The target is a DUF3263 domain-containing protein from Nocardiaceae.

Target sequence: MTPNERSILEFAERWHRFDGGDEYILPTFGITPAVFYQRVLRLLIVGNSNGMDMPTCELLRQLCYRKLALLRPERTPINGALKLPASPPECA

Starting minibinder sequence: MERLKRQAVRNADALLKKVSEKEARLFLIRLMRDVRAATTADQFRQLQDKLGRAAKENGGVSAEFIRELRKIKRILRKAERIAAN

Computed backbone of the complex, before any changes:
Amino acid sequence: MTPNERSILEFAERWHRFDGGDEYILPTFGITPAVFYQRVLRLLIVGNSNGMDMPTCELLRQLCYRKLALLRPERTPINGALKLPASPPECA
Amino acid sequence: MERLKRQAVRNADALLKKVSEKEARLFLIRLMRDVRAATTADQFRQLQDKLGRAAKENGGVSAEFIRELRKIKRILRKAERIAAN
């Protein structure tokens, strides 16, 4: 697992209790929320949970499925420019 | 409607003053912004859903935090009903 992939999982784990932190994904990683959740889901599927417990992995998987269903590009994508100041997530 | 939105924002702001976890603070700040911008029943329902999930998923933070999120959710339910006519 690369350092970037580790950062993606850690961000997702930290933010899953607060609806994912979607507004901070683009400023933090340079990718859209849809790409972000696709990568998280792939990392969980290949068993790269990085010591995450099974209940947390399950909640994170459910978050990814919910977000990917909402982020379909058929109308208005979520990845527009942020007007609010983005606070970087803290590494805990 | 305006009174309900102001009440929800005031409750969120009061809770923000008691919270130190960065992600929780940013969640409340975004919530206040989104409540101020909300006008449709669907927008208020989406905010209620976010609050419900946050309350459910934060069982280890504090009972007061969960209780206050649920209070805000109830206020937004009233706003949703008004917006739906």
């Amino acid at each position: 697992m690369t350092p970037n992939e580790r950062s993606i999982l850690e961000f997702a784990e930290r933010w899953h209790r607060f609806d994912g932190g979607d507004e901070y994904i683009l400023p933090t990683f340079g990718i859209t929320p849809a790409v972000f959740y696709q990568r998280v889901l792939r990392l969980l599927i290949v068993g790269n949970s990085n010591g995450m417990d099974m209940p947390t992995c399950e909640l994170l998987r459910q978050l990814c499925y919910r977000k990917l269903a909402l982020l379909r590009p058929e109308r208005t994508p979520i990845n527009g420019a942020l007007k609010l100041p983005a606070s970087p997530p803290e590494c805990a | 409607m305006e009174r309900l939105k102001r009440q929800a924002v005031r409750n969120a702001d009061a809770l923000l003053k008691k919270v130190s976890e960065k992600e929780a603070r940013l969640f409340l700040i975004r919530l206040m912004r989104d409540v101020r911008a909300a006008t449709t029943a669907d927008q208020f329902r989406q905010l209620q859903d976010k609050l419900g999930r946050a309350a459910k998923e934060n069982g280890g933070v504090s009972a007061e935090f969960i209780r206050e999120l649920r209070k805000i959710k109830r206020i937004l339910r009233k706003a949703e009903r008004i917006a739906a006519n």

All structures and binding outcomes here are computed predictions, not measurements.

What does L26I, in the binder's helix 2, do to the starting design?

Result: Predicted affinity holds level, so the starting design remains the parent, the best so far on which changes are made. Isoleucine lies against the target's W15 and Y24 as leucine does. New contacts elsewhere, from binder R30 to the target's G20 backbone and binder E57 to target L59, bring no evident benefit.

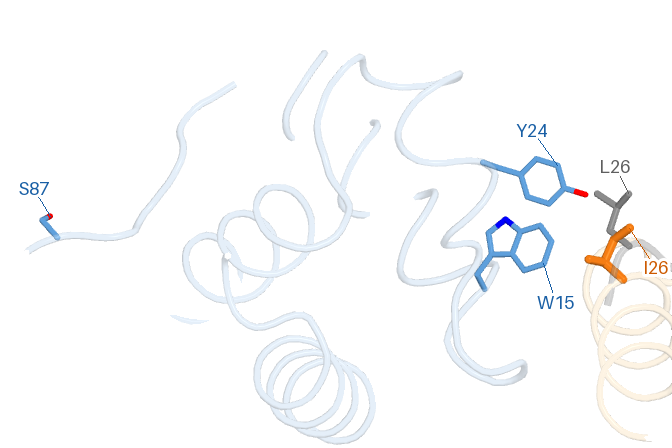
L26I beside target W15, Y24 and S87, with the old side chain gray, the new one orange and target residues blue. Here and below, any dashes link polar atoms that lie close in one sampled model; the description keeps to bonds found in a majority of the models.

How does E57Q, which removes a negative charge from helix 3, fare?

Result: The mutant comes out ahead in the prediction and becomes the parent. Both side chains rest against target R17, and binder R30 gains a hydrogen bond to the target's G20 backbone. That bond also appears with L26I, so the contacts do not readily explain the gain.

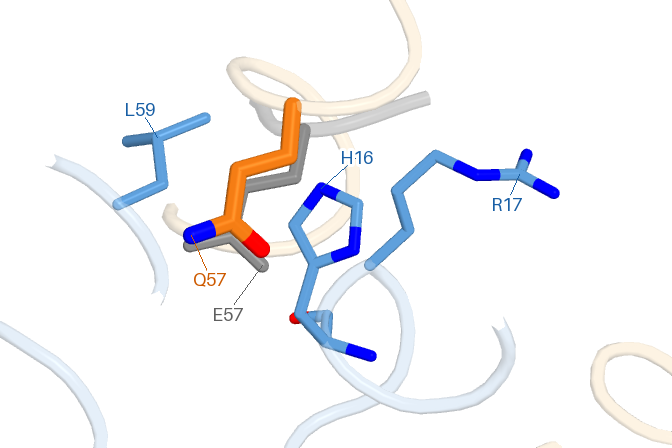
E57Q with target H16, R17 and L59.

What happens with F27V/N58D/V61E, across helices 2 and 3?

Result: Predicted affinity falls sharply, and the mutant cannot be placed reliably on the target. In the parent, F27 meets target F18, N58 hydrogen-bonds to the backbone and side chain of target R17, and V61 grazes that arginine. Losing an aromatic ring and an amide hydrogen-bond donor could both hurt, but their effects are not separated.

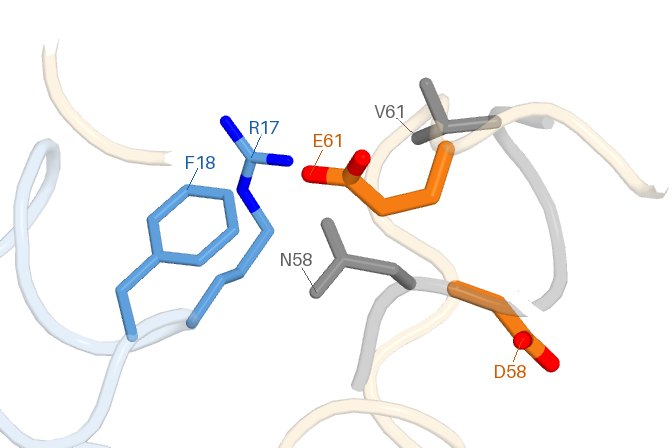
N58D and V61E laid onto the parent's pose, near target R17 and F18.

Does A8V, a larger side chain in helix 1, make a difference?

Result: The prediction is essentially unchanged, and the parent stays. Neither alanine nor valine makes lasting contact with the target, which probably explains the indifference.

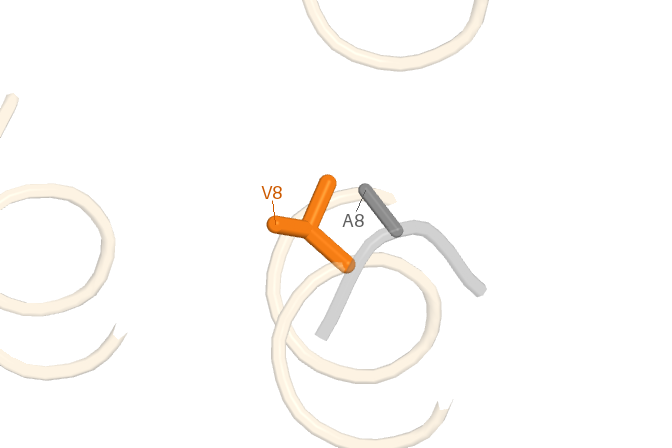
A8V, with no target residue near enough to draw.

Where does E21D/L26I, pairing a loop change with one in helix 2, stand?

Result: It comes out far behind in the prediction. Binder E21 forms a salt bridge with target R17 and leans on F18, whereas aspartate loses the bridge and only brushes the ring. I26 keeps leucine's contacts and is neutral alone on the earlier parent, so E21D is the likely cause: the same charge with too little reach.

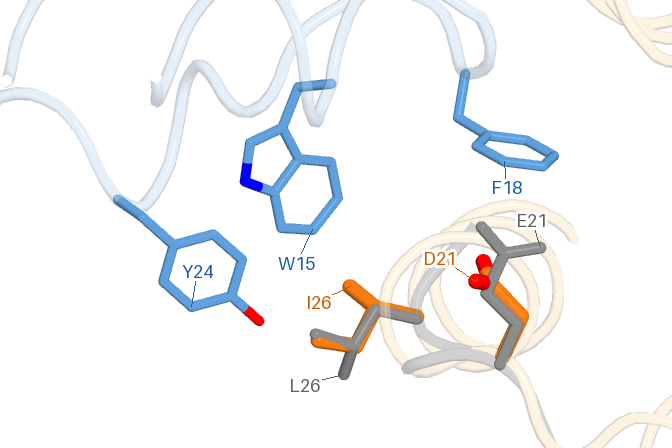
L26I and E21D with target W15, F18 and Y24, the parent laid onto the mutant's pose.

What follows from E23R/F27I, both in helix 2?

Result: There is a large fall in predicted affinity, with no dependable bound arrangement. The parent's E23 lies along target R14, W15 and F18 and pairs with R14's charge. Arginine here may repel R14, and isoleucine may fit target F18 less well than an aromatic ring does.

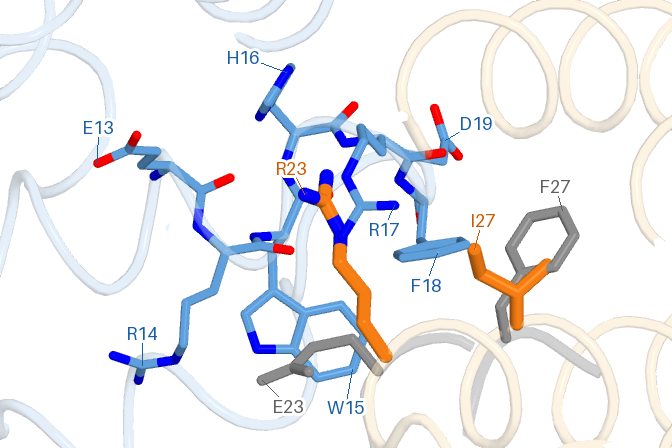
E23R and F27I laid onto the parent's pose, facing target residues E13 through D19.

How does R30G/I66S, in helices 2 and 4, compare with the parent?

Result: Predicted affinity rises, and both changes carry forward. Binder R30 hydrogen-bonds to the target backbone at F18 and G20 and touches target E23. Glycine gives all this up, while position 66 has no lasting target contact before or after. The contacts do not explain the rise, and neither change can be credited alone.

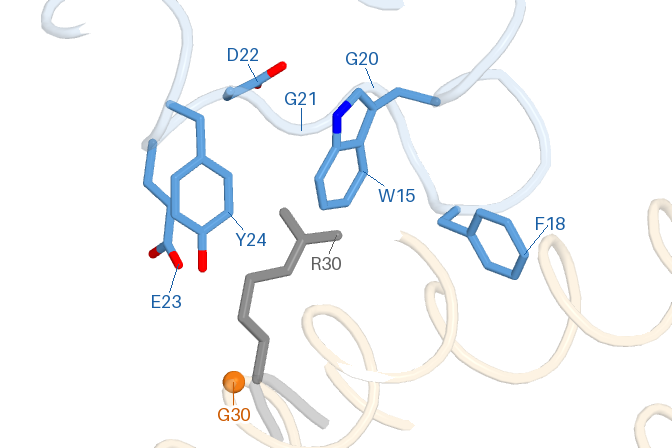
R30G with target W15, F18 and G20 through Y24.

What is the effect of L26W/N58D, in helices 2 and 3?

Result: This mutant lands far behind in the prediction, and its placement is uncertain. Tryptophan may be too bulky where leucine fits against target W15 and Y24. Aspartate, unlike asparagine, has no side-chain donor for the target's R17 backbone. Either change could be responsible.

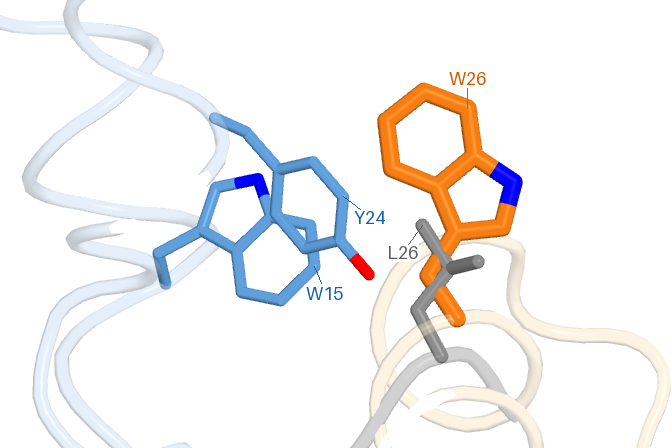
L26W beside target W15 and Y24.

What does Q46R/A54V/Q57L do along helix 3?

Result: It comes out ahead in the prediction and is the new parent. Where A54 only skims target R17, valine sits against F18. L57 keeps glutamine's contact with target R17 and adds L59, while position 46 stays unengaged. Added nonpolar packing plausibly supplies the gain, though the changes are tested together.

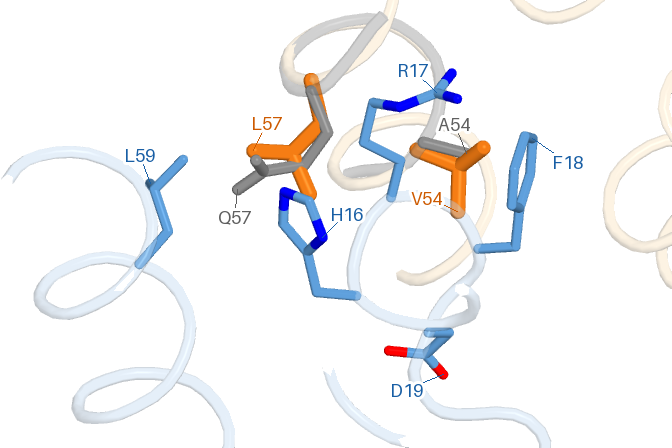
Q57L and A54V with target H16, R17, F18, D19 and L59.

How does the prediction respond to E23L/A24W/K50T, in helices 2 and 3?

Result: Predicted affinity falls steeply, and no trustworthy complex emerges. Leucine cannot keep binder E23's salt bridge to target R14, tryptophan may crowd target F18 where alanine fits, and threonine may not reach target D19 as lysine does. Their shares of the loss are unknown.

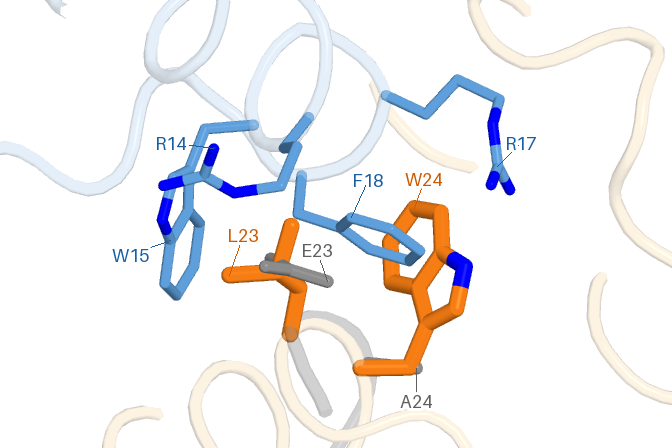
E23L and A24W laid onto the parent's pose, with target R14, W15, R17 and F18.

What comes of K50N/R53E, which replaces two positive residues in helix 3?

Result: The prediction puts it far behind, without a reliable binding position. In the parent, K50 touches target D19 and R53 forms a salt bridge with it, despite lying near the target's positive R66. Glutamate might suit R66, but the mutant probably loses attraction to D19 and may repel it.

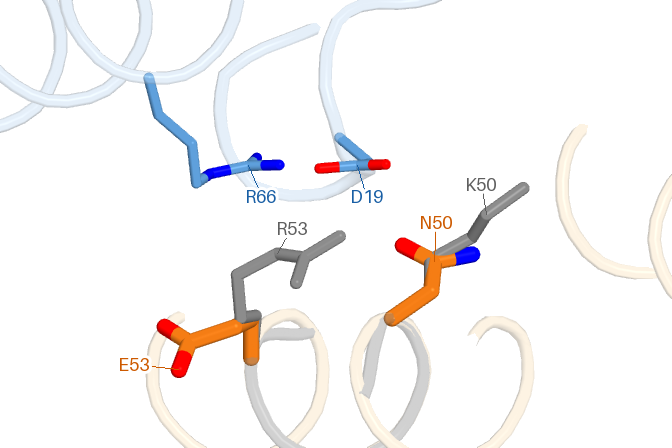
R53E and K50N laid onto the parent's pose, near target D19 and R66.

And K50Q alone, in the same helix?

Result: Predicted affinity is about the same, so the parent keeps lysine. Glutamine still touches target D19 and adds a hydrogen bond to it, suggesting that position 50 does not need a positive charge.

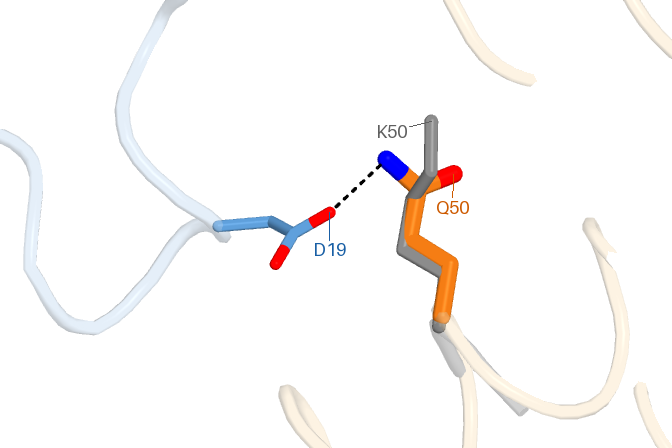
K50Q beside target D19.

How does L26V/F27W/V54Y, resizing side chains in helices 2 and 3, turn out?

Result: Predicted affinity falls a long way, and the model finds no convincing fit. The parent's F27 and V54 both meet target F18, so larger rings may overfill that space. Valine at 26 may also cover target W15 and Y24 less well than leucine.

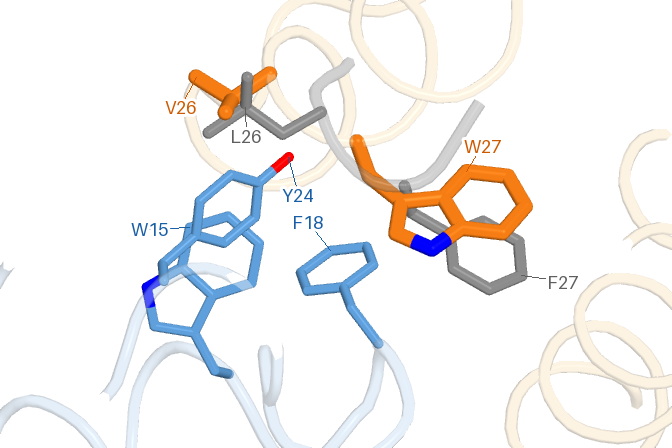
L26V and F27W with target W15, F18 and Y24.

What happens when R53Y puts an aromatic ring in helix 3?

Result: The mutant comes out behind in the prediction. Tyrosine lies against target D19, L63 and R66 and removes the like-charge pairing with R66, but forfeits the salt bridge to D19. That bridge seems worth more than what replaces it.

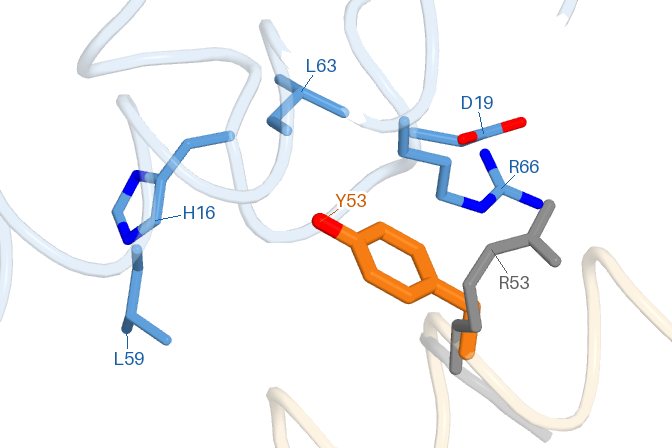
R53Y with target H16, D19, L59, L63 and R66.

Does R46Q, restoring a starting residue in helix 3, matter?

Result: The two are level in the prediction, and the parent retains R46. Neither residue engages the target steadily. The earlier gain from Q46R/A54V/Q57L therefore probably comes from A54V, Q57L or both.

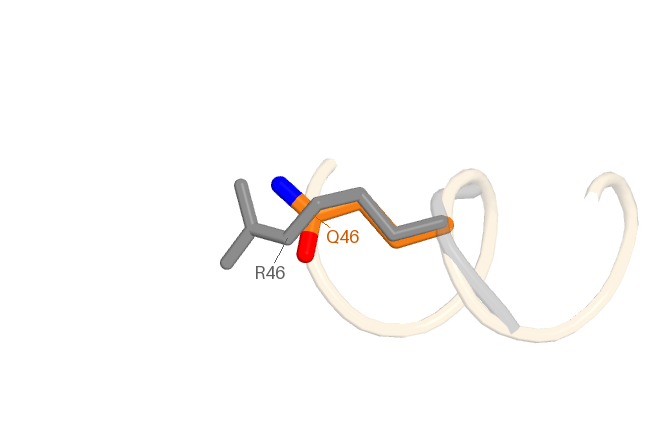
R46Q, with no target residue near enough to draw.

Where does R53L/L57F, also in helix 3, rank?

Result: It is far behind the parent in the prediction. L53 still touches target R66 but loses the bridge to D19, while F57 keeps leucine's partners, target R17 and L59. The lost bridge likely contributes, as with R53Y, although phenylalanine's bulk may add a cost.

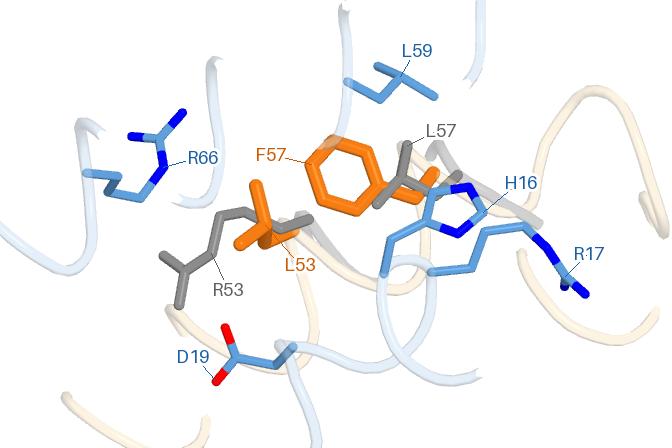
L57F and R53L with target H16, R17, D19, L59 and R66.

What does R53K/N58S/A84N, spanning helices 3 and 4, bring?

Result: Predicted affinity falls heavily. Lysine stays positive yet only grazes target D19, and serine loses N58's hydrogen bonds to target R17. Position 84 has no lasting target contact either way, and a new contact between binder V61 and target F18 does not compensate. The lost polar interactions at 53 and 58 are the likeliest causes.

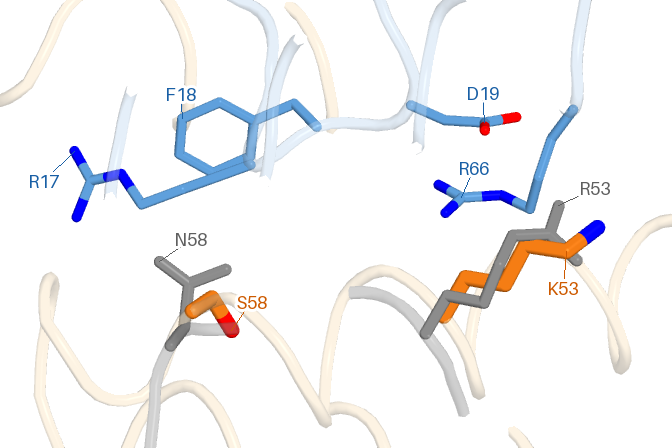
R53K and N58S with target R17, F18, D19 and R66.

The best design overall carries R30G/Q46R/A54V/E57L/I66S relative to the start. It comes out far ahead of the start in the prediction, with a confidently modelled interface.

Its sequence: MERLKRQAVRNADALLKKVSEKEARLFLIGLMRDVRAATTADQFRRLQDKLGRVAKLNGGVSAEFSRELRKIKRILRKAERIAAN

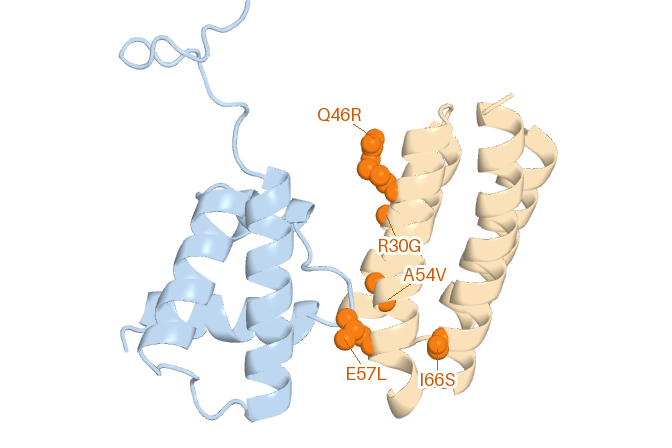
The whole final complex, with the target pale blue, the binder pale orange and side chains that differ from the start as orange spheres.

The predictions favor a binder that surrounds target F18 with fitted nonpolar side chains, here A24, F27, V54 and F65. Leucine or isoleucine at binder position 26 covers target W15 and Y24, and leucine at 57 spans target R17 and L59. Around this patch, they favor polar groups with sufficient reach: glutamates at binder positions 21 and 23 for target R17 and R14 respectively, arginine at 53 for target D19, and asparagine at 58 to hydrogen-bond with target R17. Binder R33 also pairs with target E23, though no mutant tests it.

Binder positions 8, 46 and 50 tolerate the alternatives tried singly, and R30's contacts appear dispensable. The predictions disfavor shortening binder E21, replacing its E23, F27, R53 or N58, and adding bulky rings around target W15 and F18. Apart from R53Y, those warnings rest on mutants with several changes, so each is an inference about the individual position.